# Designing a minibinder against an HTH LytTR-type domain

The target is an HTH LytTR-type domain-containing protein from Bacteroidota, and the sequence used may be just one domain of it.

Target sequence: MQSFFFIRQDGRNVKVDMHNIVYIEARKNYTRLVMTDRSAMVLITLKQWESILPESLFCRVHRGYIVNIERIISFDNKFIYLPGMNIAIGEQYKDELPSKVRIVASEAPKKEVLSDFEIC

The starting design, a 79-residue minibinder: MFSKEQAKLIEELFFDYFDKHQPEFFKDPFSFTAVGLNFEEEDFDKVDRNDFSPLDDYKAFKRFKKAFKKYLKEKGVIQ

Here is the predicted structure of the unmutated complex.
């Protein structure tokens, strides 16, 4: 699987390395492709990006955002934390990221740790 | 070169300014695309003058970036 693609811009094909993508943001009538070293305006919708980008590497987390899973620092049930920012998880998208990543959790000791996890 | 914090501010202002003002500069918002915008460079309003851009789109983008640079100066974001 290639880690890059080309987008057609101004009569030439411009290389985009998928590893450099941090997130894609929907704007009024274009998407903003945010990379580690630059940004681009692309006339492709988030829905079209979802069909182009590998599902194993990118995740729609909000009606306005697709994130590069490899760039996620951490997440909880409300936010995706990226370097230098966070993105709210849309209610309709809350199951998307957990379905695409391996979450390793240790089993807590039944008595004392479970008591600590009850209400608070 | 601008600091990373200043470049980040300029970038956010750029996209907000574009969203507000694109009808003033562009006939068709889908006729304009740009890749490789780098806001750390003080010549960020420089436009590639080569033969890769259709003339009308090139002229529109030049006018837009010049207006945006003027806007940044008026706001005191750049000198």

Every structure and binding outcome here is computed; nothing is measured.

The binder lays its first helix across the target's strands. Its E11 and E12 form salt bridges with target R32, and its D16 and D19 with target R27. Binder F14, F15 and F18 gather around target M41. A loop then passes target N29 and L43, and a short binder strand pairs with the target backbone at S39 and M41. Each variant is made from the reference, meaning the best design so far, and judged against it.

Variant 1. T33L replaces a binder loop threonine that rests on target Q9. The mutation is predicted to be tolerated, and the reference stays. Leucine reaches target I7 and V42 as well as Q9, but the extra contact brings no evident benefit.

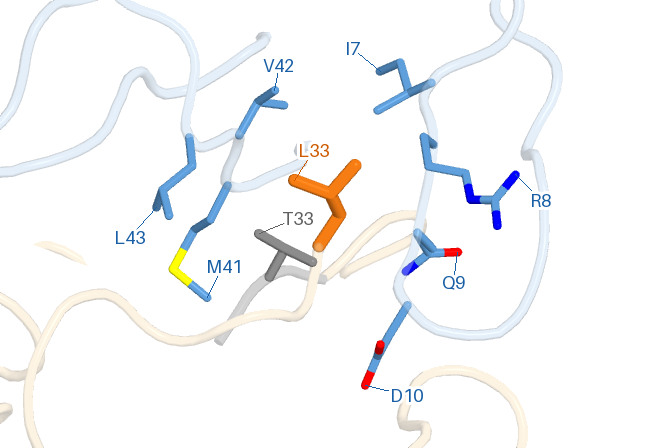
T33L near target I7, Q9 and V42, with the old side chain gray, the new one orange and target residues blue. Here and below, any dashes link polar atoms that lie close in one sampled model; the text counts only contacts that most of the models share.

Variant 2. K65M alters a lysine in the binder's second helix that has no lasting contact with the target. The prediction is essentially unchanged, so lysine stays. Methionine also makes no stable contact, which probably explains the indifference.

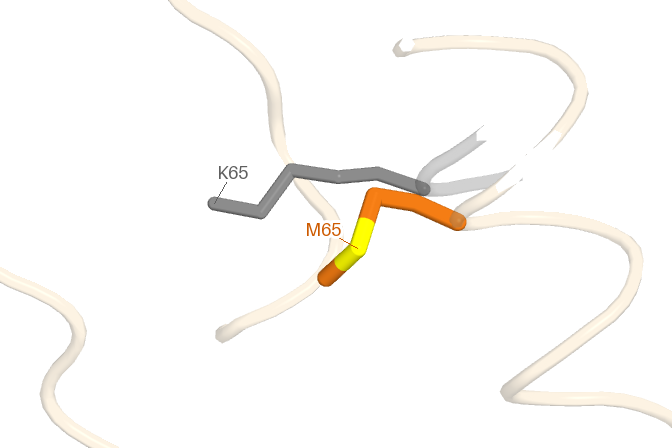
K65M, with no target residue near enough to draw.

Variant 3. E12W changes a first-helix glutamate that forms a salt bridge with target R32. The variant comes out far behind in the prediction. It cannot be placed reliably on the target, so lost charge and added bulk are only possible explanations.

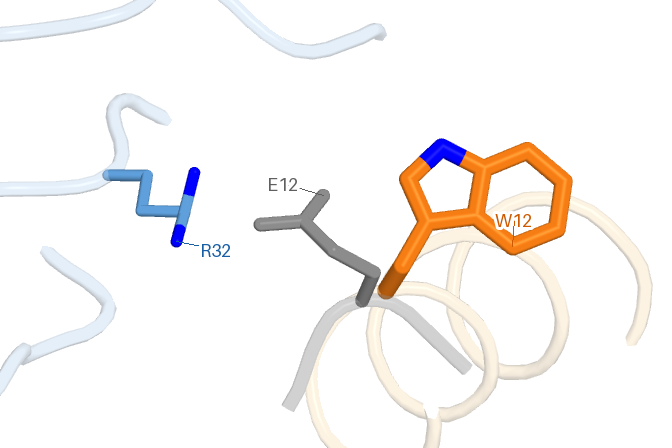
E12W beside target R32.

Variant 4. V35I adds a carbon to a binder strand valine lying against target V14 and A40. The modelled interaction gets stronger, and this becomes the reference. Isoleucine keeps both partners, while the backbone of binder S53 gains a hydrogen bond to target D10. The larger side chain may fill the space better while retaining the β-branching that suits a strand.

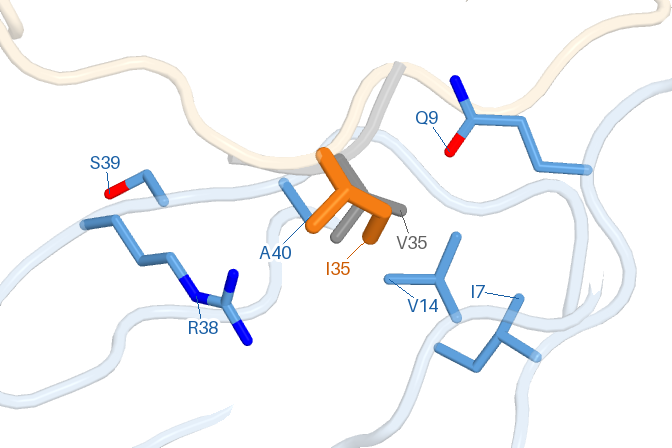
V35I among target I7, V14 and A40.

Variant 5. E11W replaces a first-helix glutamate that lies along target R32, pairs with its charge and hydrogen-bonds to target S39. This is predicted to be severely damaging. No dependable binding arrangement emerges, plausibly because a bulky, neutral ring cannot serve as the arginine's counter-charge.

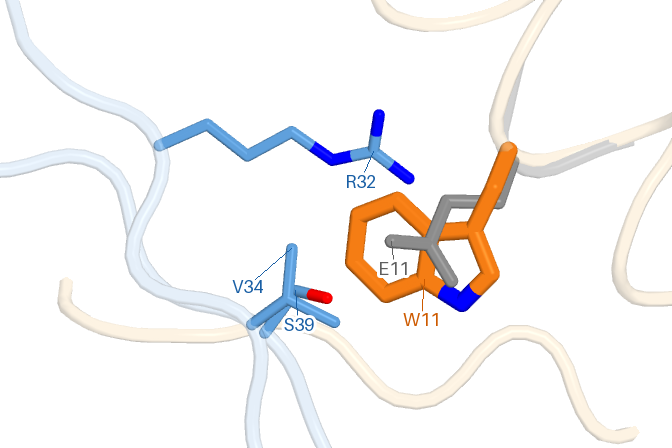
E11W laid onto the earlier design's pose, near target R32, V34 and S39.

Variant 6. F30L exchanges a loop phenylalanine that only grazes target N29 and L43. It comes out ahead in the prediction and is carried forward with V35I. Leucine settles against both residues, suggesting that a smaller aliphatic group fits better than a rigid ring. Binder T33 gains a hydrogen bond to the backbone of target R8, while binder F15 loses touch with target S39.

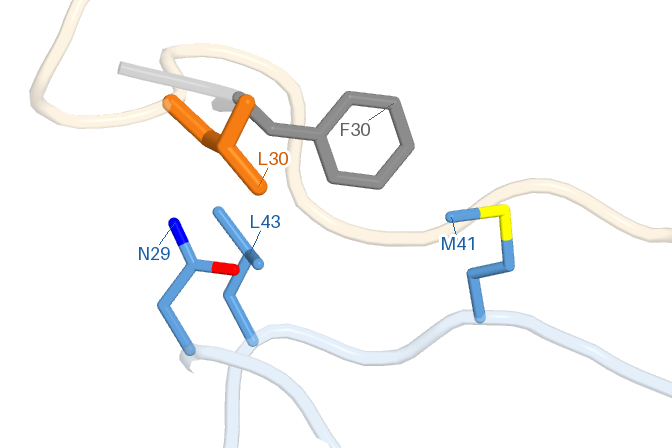
F30L with target N29, M41 and L43.

Variant 7. E11D shortens the helix glutamate that engages target R32 and S39. The mutation is predicted to be advantageous and joins the reference. Aspartate keeps the salt bridge and hydrogen bond without lying along the arginine. Binder F15 regains target S39, and binder I35 and G36 engage target R8, although the new T33 bond and a salt bridge from binder D51 to target R12 disappear. The shorter acid may let helix and strand seat better together.

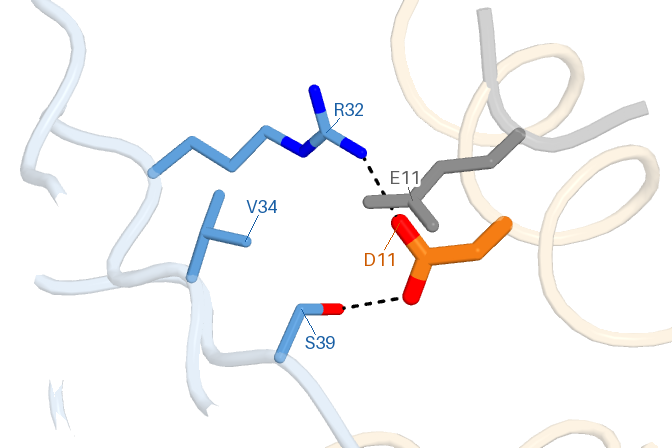
E11D near target R32, V34 and S39.

Variant 8. Q22F replaces a first-helix glutamine that hydrogen-bonds to target N29. The modelled interaction gets much weaker. Phenylalanine merely brushes that asparagine, and binder L30, I35 and F61 lose contact with target N29, R8 and M41, respectively. The target's amide seems to need a polar partner here.

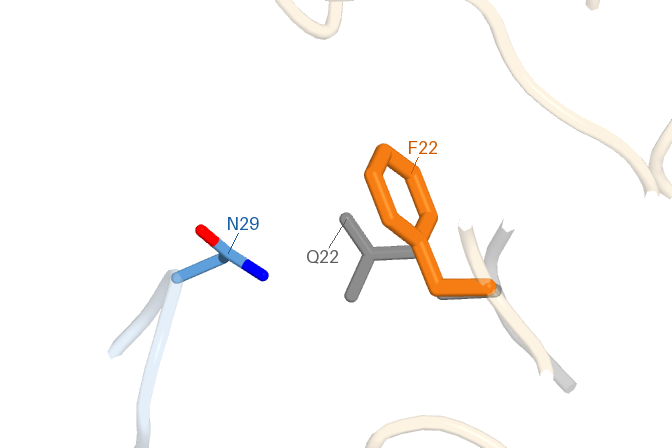
Q22F beside target N29.

Variant 9. A34K puts lysine in place of a strand alanine that now sits against target I7 and V42. The prediction puts it far behind the reference. Lysine only skims target R8, the binder shifts, and binder T33 loses its backbone bond to target L43. A long, charged chain probably cannot fit the nonpolar spot that holds a methyl group.

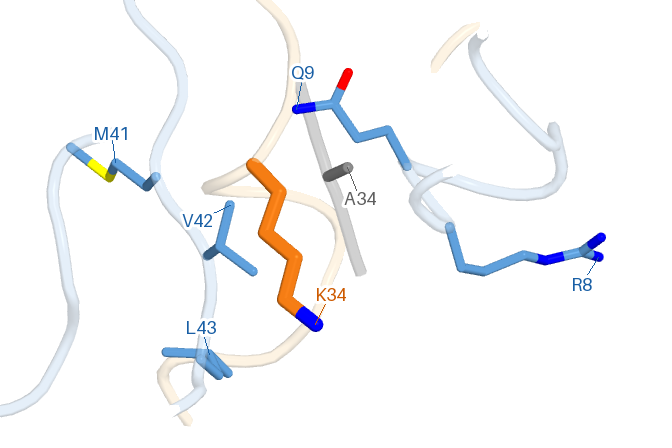
A34K with the old binder laid onto the new pose, near target R8, V42 and L43.

Variant 10. T33Y changes the loop threonine whose backbone pairs with target L43. The variant falls behind in the prediction. Tyrosine leans on target R8 instead, while binder I35 and G36 lose their hold on that arginine. Since leucine is tolerated in the starting design, the trouble may lie in the large ring competing with its neighbours.

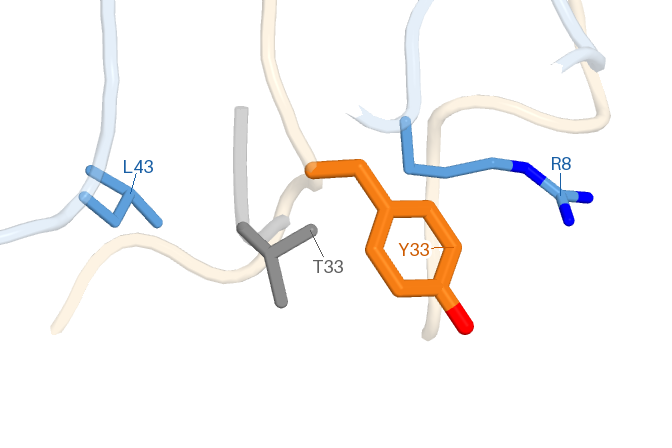
T33Y with target R8 and L43.

Variant 11. D51N neutralizes a binder loop aspartate that rests on target R8, forms a salt bridge with it and hydrogen-bonds to the backbone of target D10 and G11. The modelled interaction weakens. Asparagine contacts only target D10, and the binder strand's contacts rearrange. With size nearly unchanged, lost charge is the likely cause.

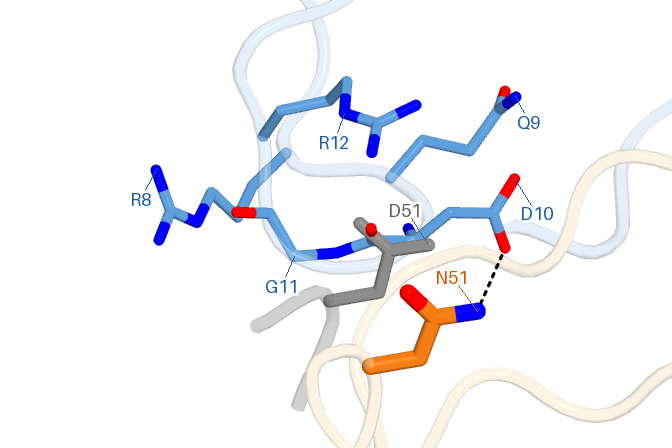
D51N beside target R8, D10 and G11.

Variant 12. F15W enlarges a first-helix ring nestled among target Y30, R32, S39 and M41. It is predicted to be highly damaging. Tryptophan still touches all of these, hydrogen-bonding to S39, and also reaches target A40. However, the binder strand loses contacts with target I7 and R8, so accommodating the larger ring may cost the fit elsewhere.

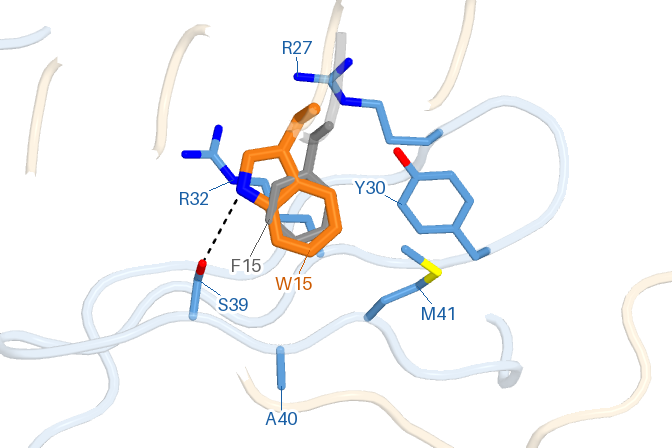
F15W among target Y30, R32, S39, A40 and M41.

Variant 13. G36N adds a side chain to the strand glycine whose backbone pairs with target R8. This comes out behind in the prediction. Asparagine bonds to target R38 instead, and binder A34, I35 and L37 each lose some packing, though binder D48 and D51 gain salt bridges to target R12. Glycine's small size or flexibility may be what lets the strand lie properly.

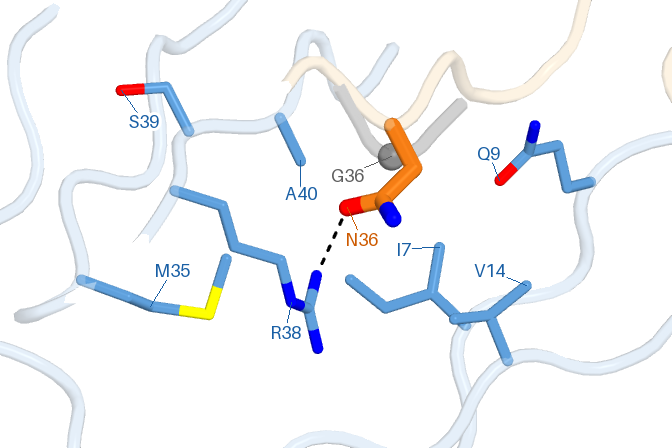
G36N near target I7, R38 and S39.

Variant 14. D51L substitutes leucine for the loop aspartate that holds target R8, D10 and G11. A much weaker modelled interaction results. Leucine makes only glancing contact with target Q9, D10 and R12, and the binder strand lets go of target R8. It presumably fares badly because it offers neither charge nor side-chain hydrogen bonds.

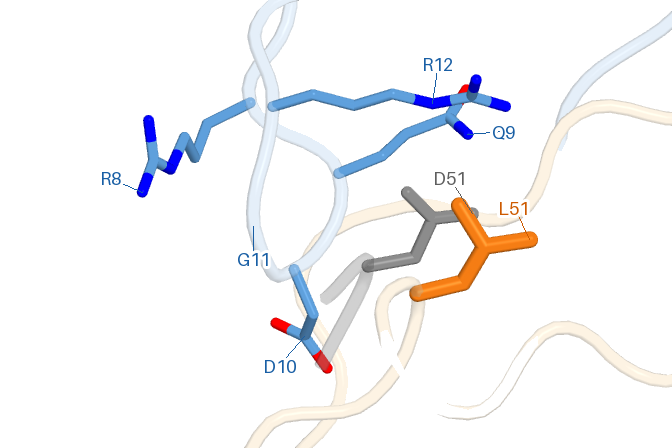
D51L beside target R8, Q9, D10 and R12.

Variant 15. D11Q puts an amide in place of the helix aspartate bonded to target R32 and S39. The variant lands far behind in the prediction. Glutamine touches both but forms no salt bridge, and a new one from binder E12 to target R32 does not make up the difference. Taken together, the variants at binder position 11 point to a need for negative charge.

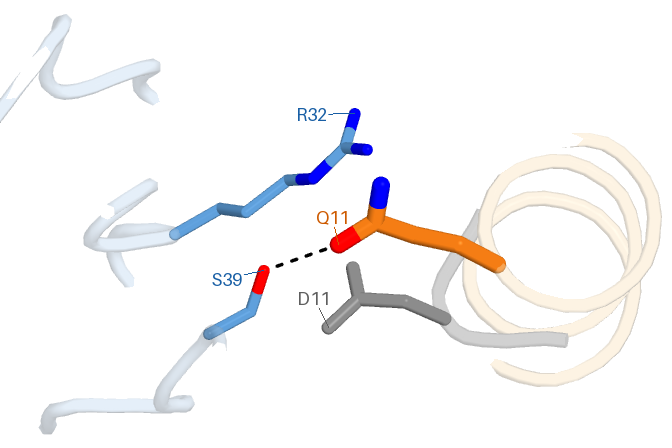
D11Q with target R32 and S39.

Variant 16. F15E introduces an acid where the binder's phenylalanine meets target Y30, R32, S39 and M41. The predicted damage is large, and the binder has no trustworthy placement. Despite the arginine nearby, this site probably calls for nonpolar packing, and burying a charge is costly.

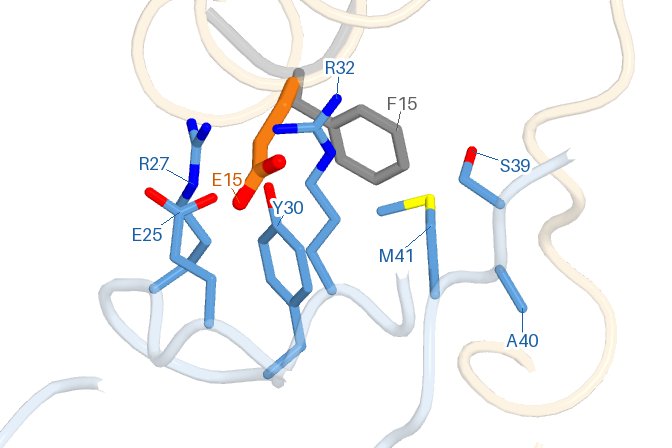
F15E laid onto the earlier design's pose, among target R27, Y30, R32 and M41.

Variant 17. S31W replaces a loop serine that lightly touches target L43. The modelled interaction becomes far weaker. Tryptophan finds no stable partner, while binder L30 loses target N29 and binder I35 loses its packing against target M41. The loop may be distorted, though serine's slight contact does not explain so large an effect.

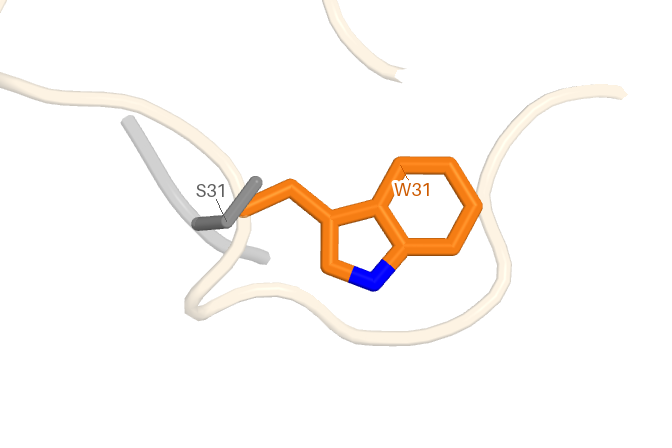
S31W, with no target residue close enough to show.

Variant 18. L30Y exchanges the loop leucine seated against target N29 and L43. This mutation is predicted to be very damaging. The tyrosine makes no persistent contact, and binder I35 and L37 no longer pack against target M41. As with the original phenylalanine, an aromatic ring appears to fit poorly.

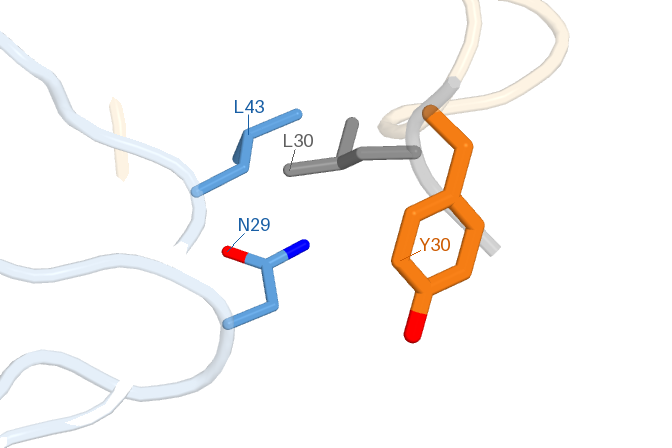
L30Y near target N29 and L43.

Variant 19. I35S shrinks the strand isoleucine that lies against target R8 and M41 and pairs with the latter's backbone. It comes out far behind in the prediction, with no reliable bound arrangement. Serine could still make backbone bonds, so the likelier losses are nonpolar bulk and a preference for strand geometry.

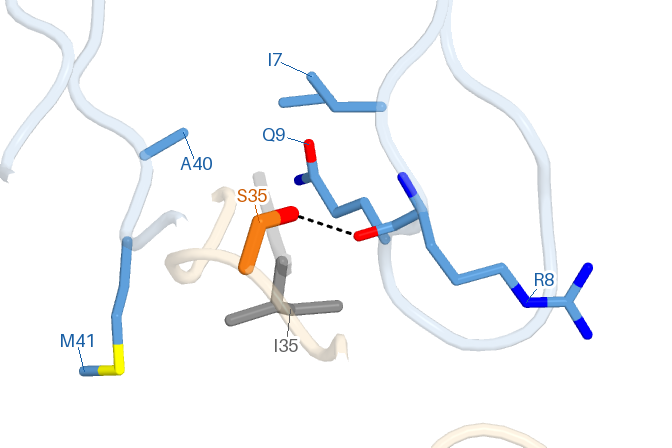
I35S among target I7, R8, A40 and M41.

The best design overall is variant 7, F30L+V35I+E11D. It comes out far ahead of the starting design in the prediction, and its interface is modelled with confidence.

Final sequence: MFSKEQAKLIDELFFDYFDKHQPEFFKDPLSFTAIGLNFEEEDFDKVDRNDFSPLDDYKAFKRFKKAFKKYLKEKGVIQ

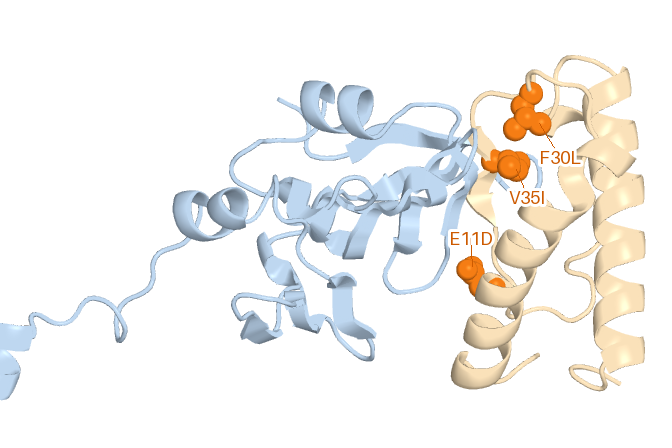
The final complex, with the target pale blue, the binder pale orange and side chains that differ from the start as orange spheres.

The predictions favor a binder that surrounds target M41 with nonpolar side chains and meets the target's arginines with acids. Binder F14, F15, F18, F32, I35, L37 and F61 form the nonpolar cluster, with phenylalanine preferred to tryptophan or glutamate at 15, and isoleucine to valine or serine at 35. Aspartate does best at binder position 11, facing target R32, and at 51, facing target R8. Binder D16 and D19 pair with target R27, but their importance is untested.

Along the binder's strand, the predictions favor alanine at 34 and glycine at 36, probably to preserve backbone pairing. Near target N29, they favor a hydrogen-bonding glutamine at binder position 22 and a compact leucine at 30. They argue against neutralizing the acids at binder positions 11 and 51, adding charge at 15 or 34, and placing large rings at 12, 22, 30, 31 or 33. A new local contact is often accompanied by lost strand contacts elsewhere, so each mutation is best judged across the whole interface.